Engineer: The target is an RNase H family protein from Brucella, and the site is awkward. Greasy strand residues such as Leu4, Leu76 and Val97 lie among charged ones such as Lys27, Lys74 and Arg138, with Trp151 on a nearby helix and Asp102 in a loop. A binder has to bury the first kind without stranding the second. Here are the sequences.
Target: MTRLITLFVDASHCPSTKAAGWGAWAKQAGWPNGKLFGGQFKGEIHNSAEAELCAIANALQSIKHTGLFEGGVKILVQSDCLRALGLIASSISSCEVNNHPDGCPIQITKAVKPTTLEAKALAAINALVTERQRLGLRHVRGHKAGQGRSWVNRQCDSIAKGHMKQARLKFSTE
Starting binder, a 66-residue minibinder: MTEEEFKKLLSSEGLKEYGSLVYAMEKQGASDEDQRDELKDVYGIDVSPEALKKLKKAYKEKLKKQ

Co-folded model of the target and the binder:
Amino acid sequence: MTRLITLFVDASHCPSTKAAGWGAWAKQAGWPNGKLFGGQFKGEIHNSAEAELCAIANALQSIKHTGLFEGGVKILVQSDCLRALGLIASSISSCEVNNHPDGCPIQITKAVKPTTLEAKALAAINALVTERQRLGLRHVRGHKAGQGRSWVNRQCDSIAKGHMKQARLKFSTE
Amino acid sequence: MTEEEFKKLLSSEGLKEYGSLVYAMEKQGASDEDQRDELKDVYGIDVSPEALKKLKKAYKEKLKKQ
């Protein structure tokens, strides 16, 4: 009996200061509550795709620390960043690609070389995946035609921006 | 929506997957429209406003039994 957790992750990155923050929504099937959470990155993040992949790694680690990984679990990771999802799918072959009709297909290719930070994030994600703890991957558009962002995206974006602004302030006052 | 889709929506699995999602969203301030959009985005199902109300009612009843 495998539990399902849906996880949406978003990041906010300031290119000029290299500050970043992340926000996430985790929802376990059957439970009447979802969790909104996030954090800031202490170090410099060099681009938005790097921020998104690092955000996914941090969100998954947070879920593990709360004990939600106990027993058999499948975590459906949702992101609007195709590069981050593609790197996970290409590096961790046990991941299940779960394409959404309204999203873009996640591409699996060995030609893409991760940055140093991306590689560290992939290693952290890979360390969390076991036979009993598996990932599904799904791309979700960041902006819906005619509607703007989904509710989950808006919540995660707000959290990510708040954390990025806190990190940016610290970087600027050195 | 079809009878088959409606039965699936209110099945034990449907209440677990769909009911718990929209219930959690509502408690955190999401509108009915946001809830319907999320069901479409995550699960690919189109749920009418009436079906959504029945789904949430059924899930609330499930919670009272626990």
């Amino acid at each position: 009996m495998t539990r399902l957790i849906t996880l949406f992750v978003d990041a906010s990155h300031c290119p000029s200061t290299k500050a970043a923050g992340w926000g996430a929504w985790a929802k376990q099937a059957g439970w009447p509550n979802g969790k909104l959470f996030g954090g800031q990155f202490k170090g410099e993040i060099h681009n938005s795709a790097e921020a998104e992949l690092c955000a996914i790694a941090n969100a998954l680690q947070s879920i593990k620390h709360t004990g939600l990984f106990e027993g058999g679990v499948k975590i459906l990771v949702q992101s609007d960043c195709l590069r981050a999802l593609g790197l996970i799918a290409s590096s961790i072959s046990s991941c299940e690609v779960n394409n959404h009709p309204d999203g873009c297909p996640i591409q699996i290719t060995k030609a893409v070389k991760p940055t140093t930070l991306e590689a560290k994030a992939l290693a952290a994600i890979n360390a969390l995946v076991t036979e009993r703890q598996r990932l599904g991957l799904r791309h979700v558009r960041g902006h819906k035609a005619g509607q703007g962002r989904s509710w989950v995206n808006r919540q995660c974006d707000s959290i990510a921006k708040g954390h990025m602004k806190q990190a940016r302030l610290k970087f600027s006052t050195e | 929506m079809t009878e088959e889709e409606f039965k699936k929506l209110l099945s034990s699995e449907g209440l677990k997957e769909y009911g718990s999602l929209v219930y959690a969203m509502e408690k955190q301030g999401a509108s009915d429209e946001d809830q319907r959009d999320e069901l479409k985005d995550v699960y690919g199902i189109d749920v009418s406003p009436e079906a959504l109300k029945k789904l949430k009612k059924a899930y609330k009843e499930k919670l009272k039994k626990q």

Analyst: One caution first: structures and binding calls alike come from computation, and none of them is a measurement. The starting binder is the first baseline, and a mutant replaces it only if predicted to bind better.

Engineer: Would Gly29Phe together with Asp34Pro, in the loop after helix 2 and in helix 3, hurt how this binder sticks to the target?

Analyst: Yes, it's predicted to hurt. In the baseline, Gly29 only grazes the target's Trp151, while Asp34 rests on Trp151 and forms a salt bridge with Arg154. Proline has no charge to offer that arginine, which may contribute. The mutant's placement is too uncertain to read new contacts, and the two replacements can't be separated.

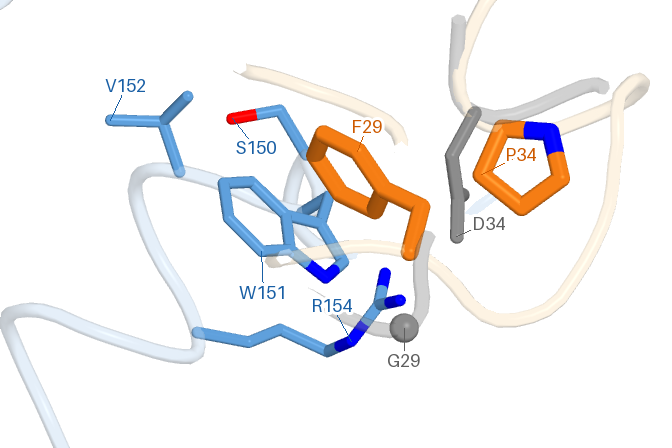
Asp34Pro and Gly29Phe laid onto the earlier design's pose, near target residues Ser150, Trp151, Val152 and Arg154; old side chains are gray, new ones orange and the target's blue. Here and below, any dashes link polar atoms that lie close in one sampled model; the text follows the consensus of the predictions, so the two can differ.

Engineer: Could you give me your best estimate of whether Glu38Met, in helix 3, strengthens, weakens or preserves binding to the target?

Analyst: Weakens, by this estimate, and by a large margin. Glu38 sits against the target's Val152 in the baseline. Methionine is greasy too, so that contact doesn't explain the predicted loss, and the mutant's own pose is too unsure to help.

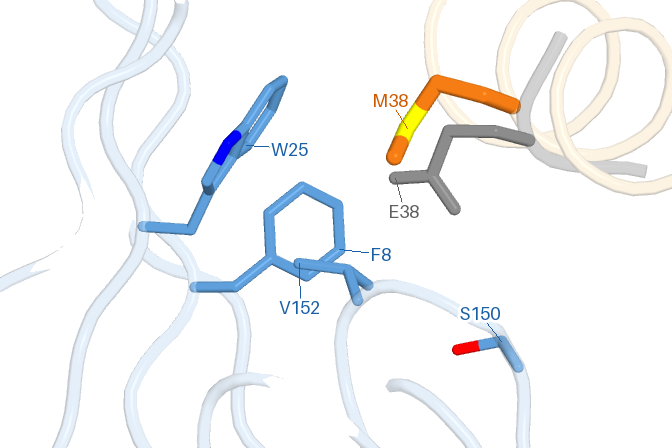
Glu38Met, with target residues Phe8, Trp25, Ser150 and Val152.

Engineer: Suppose someone swapped in Glu17Thr and Lys27Gln, both in helix 2. Would that be an upgrade for binding?

Analyst: Yes, a predicted upgrade, and this mutant becomes the baseline. The contacts don't say why. Glu17 merely brushes the target's Leu4 and Ala29, and the binder's Lys27 gives up a hydrogen bond to Asn33. Neither new side chain settles on the target. The whole binder shifts, and Asp41 leaves the neighborhood of His100 and Asp102. The replacements come as a pair, so neither earns the credit alone.

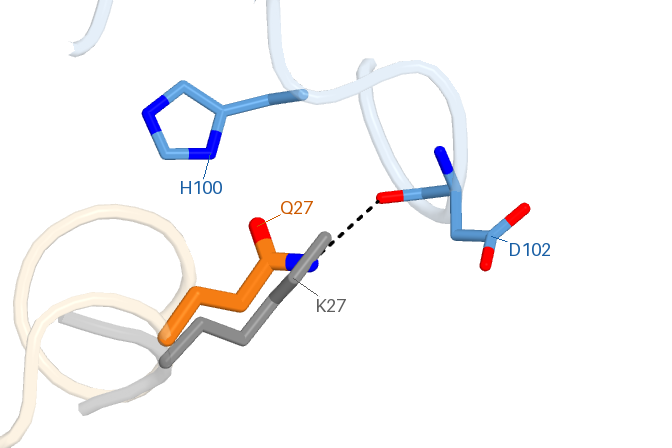
Lys27Gln, with the old binder laid onto the new pose, near target residues His100 and Asp102.

Engineer: What's the binding outcome of Glu13Phe, near the start of helix 2?

Analyst: A large reduction, as predicted. Glu13 has no lasting contact in the baseline, and phenylalanine gives no dependable pose, so the contacts leave this unexplained. The replacement does trade a charged side chain for a bulky aromatic one.

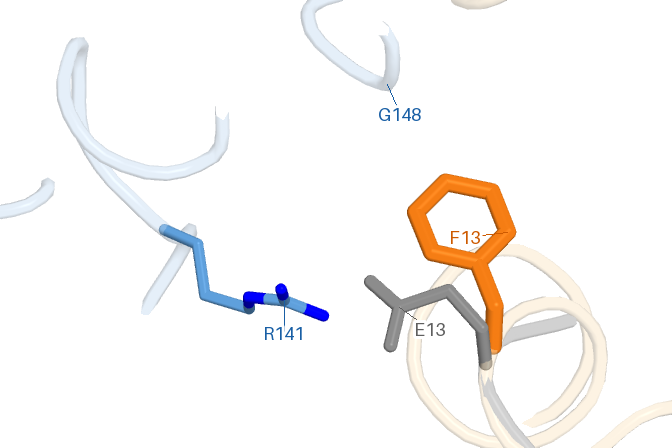
Glu13Phe laid onto the earlier design's pose, with target residues Arg141 and Gly148.

Engineer: Would Gln28Leu, at the end of helix 2, hurt how this binder sticks to the target?

Analyst: No, it should help, and the predicted gain is large. This mutant is the new baseline. Gln28 has no lasting partner beforehand; Leu28 nestles against the target's Leu4, Leu76 and Val97, beside Lys74 and Gly136. A greasy side chain plausibly suits that pocket better than a polar one. The pose also moves: the binder's Lys16 now forms a salt bridge with Asp102, though close to Arg141, and the Gln66 side chain hydrogen-bonds to the backbone of Asp102.

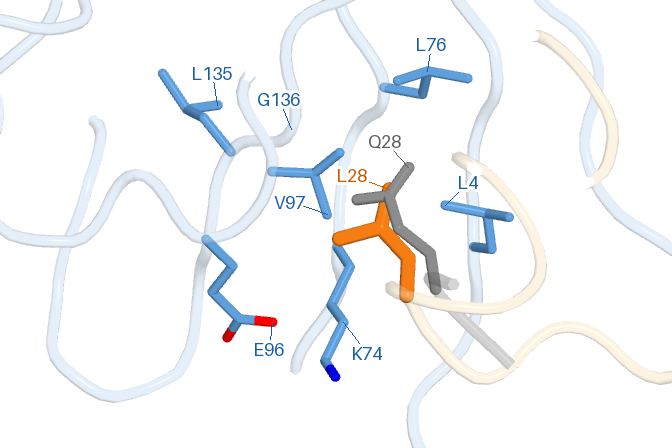
Gln28Leu, with target residues Leu4, Lys74, Leu76, Glu96, Val97, Leu135 and Gly136.

Engineer: Could you give me your best estimate of whether Met25Lys with Leu28Gln, both in helix 2, strengthens, weakens or preserves binding to the target?

Analyst: Weakens, by this estimate, and heavily. Met25 leans on the target's Leu4 and Thr6; Lys25 just skims Ile5, Thr6 and Leu76. Gln28 keeps only Lys74 of leucine's contacts. Tyr59 gains a hydrogen bond to the backbone of Gly103, but Lys16 and Gln66 lose their bonds to Asp102. Putting polar groups where greasy ones sat is a likely cause, shared between the two.

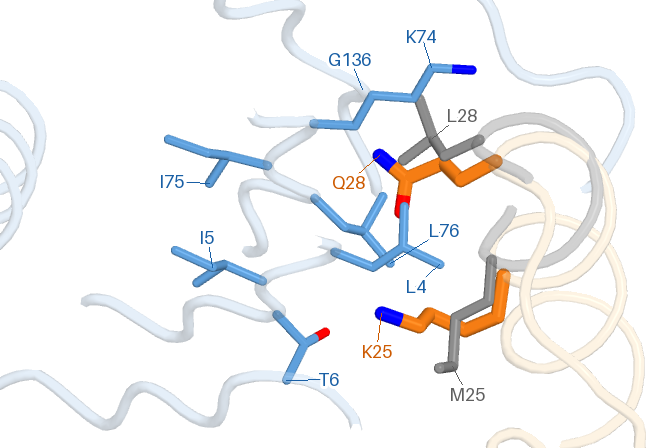
Leu28Gln and Met25Lys, with target residues Leu4, Ile5, Thr6, Lys74, Ile75, Leu76 and Gly136.

Engineer: Suppose someone swapped in Leu21Tyr, in the middle of helix 2. Would that be an upgrade for binding?

Analyst: No, a steep predicted downgrade. Leu21 lies against the target's Arg138. Tyr21 keeps that and adds Phe8, Leu76 and Gln78, yet Leu28 loses Val97, and the Lys16 and Gln66 bonds to Asp102 disappear. The larger side chain may be displacing its neighbors.

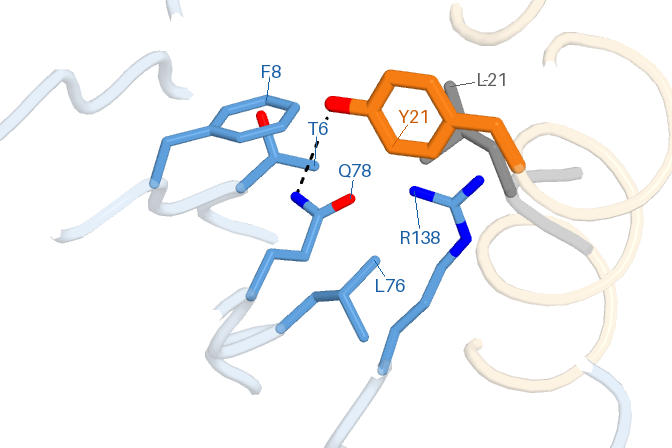
Leu21Tyr, with target residues Thr6, Phe8, Leu76, Gln78 and Arg138.

Engineer: What's the binding outcome of Met25Leu, in helix 2?

Analyst: A predicted reduction, plain rather than large. Leu25 touches Leu76 but gives up Met25's hold on Leu4 and Thr6, and Glu38 loses its contact with the target's Trp25. Both side chains are greasy, so the difference probably lies in shape.

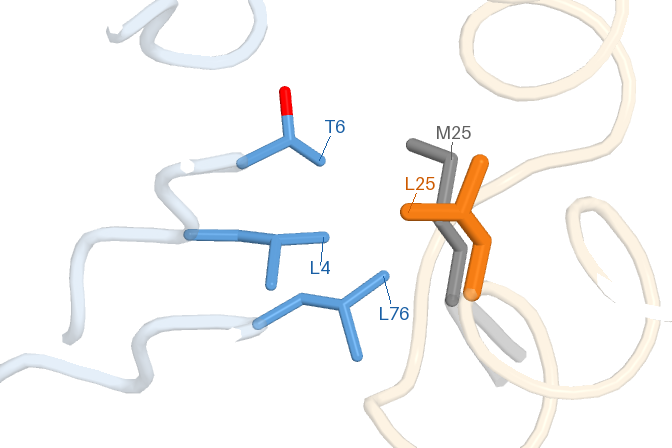
Met25Leu, with target residues Leu4, Thr6 and Leu76.

Engineer: Would Leu28Trp hurt how this binder sticks to the target?

Analyst: Yes, it's predicted to hurt badly. Trp28 still meets Leu4, Lys74 and Gly136 and spreads to Ile75, Arg134 and Leu135, but it loses Leu76 and Val97. Met25 also comes away from Leu4. Tryptophan is probably too big for the space leucine fills.

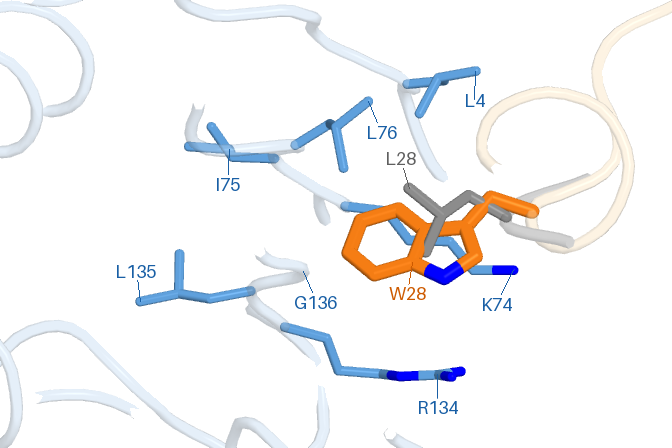
Leu28Trp, with target residues Leu4, Lys74, Ile75, Leu76, Arg134, Leu135 and Gly136.

Engineer: Could you give me your best estimate of whether Glu38Lys, in helix 3, strengthens, weakens or preserves binding to the target?

Analyst: Weakens, by this estimate, and strongly. Lys38 keeps what Glu38 has in this baseline, a hydrogen bond to Thr6 and contact with Thr6 and Trp25. What changes is the charge: it now sits near the target's Lys27, and repulsion between the two is the likely cost.

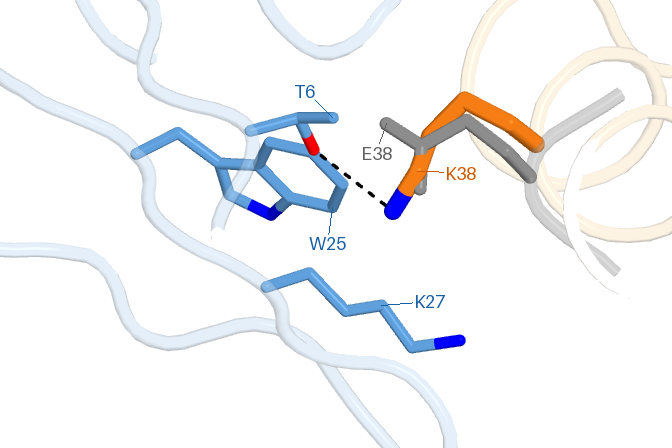
Glu38Lys, with target residues Thr6, Trp25 and Lys27.

Engineer: Suppose someone swapped in Leu28Gln and Lys62Tyr, in helices 2 and 4. Would that be an upgrade for binding?

Analyst: No, a severe predicted downgrade. The binder takes up a different pose, where Gln28 hydrogen-bonds to the target's Trp25 and touches Trp151, far from leucine's greasy pocket. Lys62 only skims Pro101 and Asp102 beforehand, and Tyr62 finds nothing lasting. Losing the greasy side chain at 28 is a reasonable suspect, though the pairing leaves doubt.

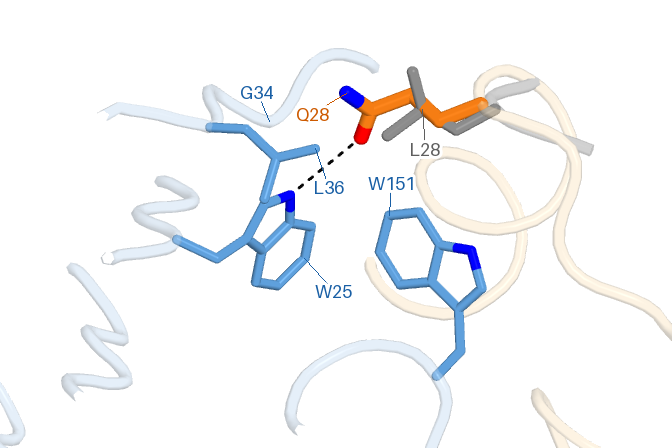
Leu28Gln, with the old binder laid onto the new pose, near target residues Trp25, Gly34, Leu36 and Trp151.

Engineer: What's the binding outcome of Leu28Thr?

Analyst: A large predicted reduction. All that remains at this position is a hydrogen bond from the binder's own backbone to Lys74. Asp41 picks up Trp25 and Val42 picks up Phe8, while Gln66 lets go of Asp102. Threonine is smaller and more polar, so it probably fills the pocket poorly.

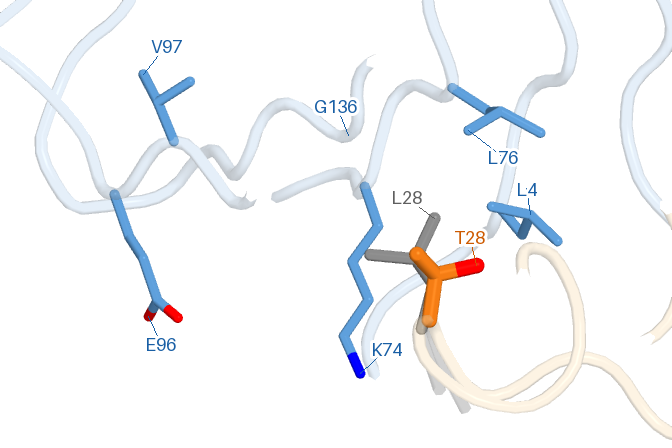
Leu28Thr, with target residues Leu4, Lys74, Leu76, Glu96, Val97 and Gly136.

Engineer: Would Gly29Ala with Val42Pro, in the loop and in helix 3, hurt how this binder sticks to the target?

Analyst: Yes, it's predicted to hurt a great deal. Gly29 merely grazes Met1, whereas Val42 sits against the target's Trp25. Proline tends to disturb a helix, which may matter here, but the mutant's pose is unreliable and the replacements arrive together.

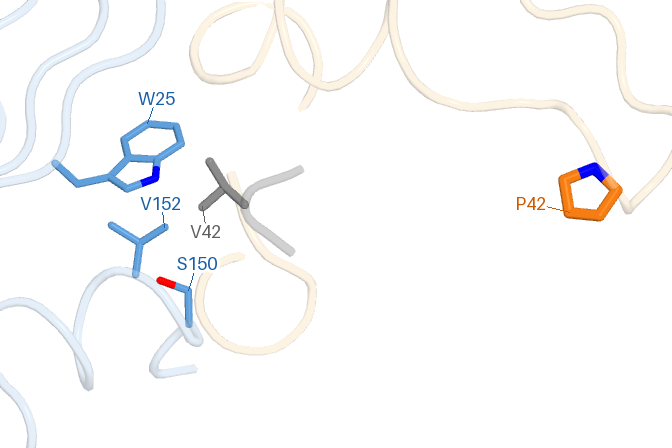
Val42Pro laid onto the earlier design's pose, with target residues Trp25, Ser150 and Val152.

Engineer: Could you give me your best estimate of whether Val42Ala with Lys62Glu, in helices 3 and 4, strengthens, weakens or preserves binding to the target?

Analyst: Weakens, by this estimate, though not drastically. Ala42 still touches Trp25, and Glu62 loses the light contact Lys62 has with Pro101 and Asp102. Elsewhere, Lys16 and Gln66 release Asp102, and Leu28 loses Val97. Tyr23 does gain Asp102. Swapping a positive charge for a negative one near Asp102 could contribute, but neither replacement is isolated.

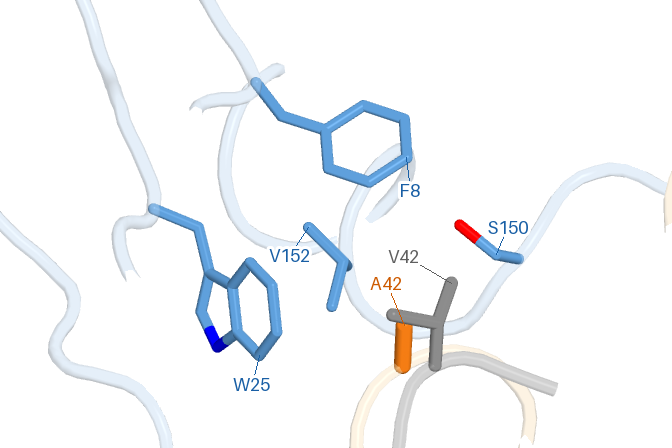
Val42Ala, with target residues Phe8, Trp25, Ser150 and Val152.

Engineer: Suppose someone swapped in Ser20Ala and Tyr23Leu, both in helix 2. Would that be an upgrade for binding?

Analyst: No, more of a wash by prediction, so the baseline stays. Ser20 hydrogen-bonds to Arg138, and its backbone bonds to Asn99; Ala20 only skims that area. Position 23 grazes Asn99 either way. Why losing those bonds costs so little isn't clear from the contacts.

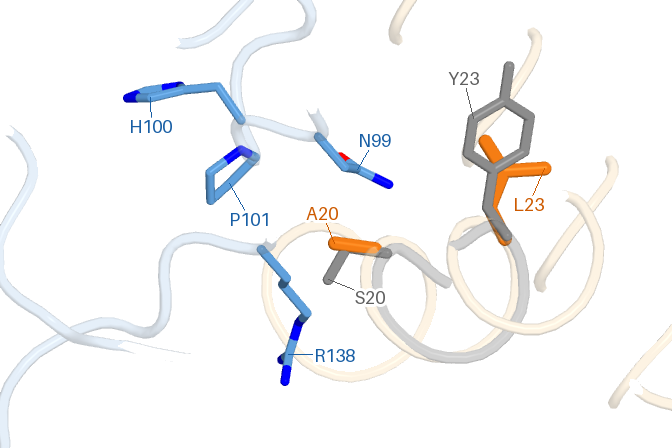
Ser20Ala and Tyr23Leu, with target residues Asn99, His100, Pro101 and Arg138.

Engineer: What's the binding outcome of Leu28Tyr?

Analyst: A large predicted reduction. Tyr28 keeps Leu4, Lys74, Leu76 and Gly136, and its side chain hydrogen-bonds to the backbone of Glu96. But Val97 is lost, and so are the Lys16 and Gln66 bonds to Asp102. The extra bulk and polar group probably fit less well than leucine.

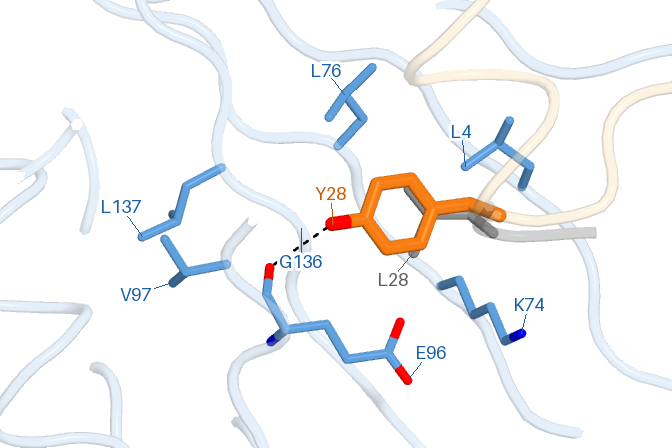
Leu28Tyr, with target residues Leu4, Lys74, Leu76, Glu96, Val97, Gly136 and Leu137.

Engineer: So which design stands at the end?

Analyst: The baseline carrying Glu17Thr, Lys27Gln and Gln28Leu. It is predicted to bind far better than the starting binder.
Final binder: MTEEEFKKLLSSEGLKTYGSLVYAMEQLGASDEDQRDELKDVYGIDVSPEALKKLKKAYKEKLKKQ

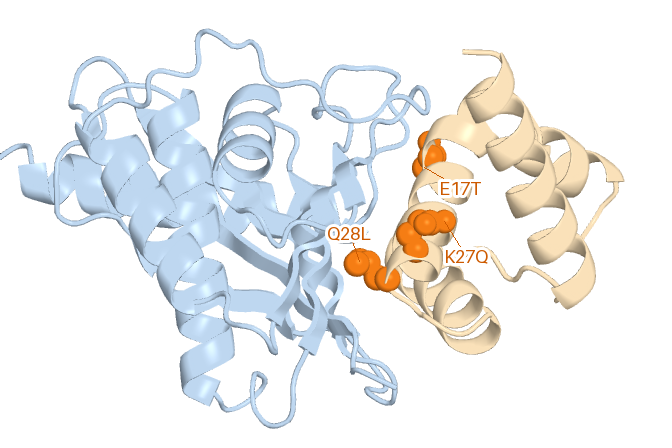
The whole final complex, target pale blue and binder pale orange, with the side chains that differ from the start as orange spheres.

Engineer: What does this target want from a binder?

Analyst: The predictions favor a compact, greasy side chain at position 28, against Leu4, Leu76 and Val97. Leucine beats glutamine, threonine, tryptophan and tyrosine there, so avoid both polarity and bulk. Next to it, position 25 favors methionine over leucine; lysine also fares badly, but only alongside a change at 28. Position 21 favors leucine over tyrosine.

Helix 3 needs acids facing the target's Lys27. Asp37 and Asp41 form salt bridges with it in the final model, though neither is tested by replacement. Glu38 is tested: methionine and lysine are both predicted to be much worse. Keeping valine at 42, against Trp25, looks sensible, but its replacements always came with others.

Around Asp102, Lys16 and Gln66 supply useful-looking bonds, also untested directly. Avoid phenylalanine at 13, where the final model pairs Glu13 with Arg141. Positions 20 and 23 seem tolerant, at least to the pair tried. The broader lesson is that added contacts don't guarantee a better prediction: Tyr21 and Trp28 both reach new residues while neighboring contacts are lost.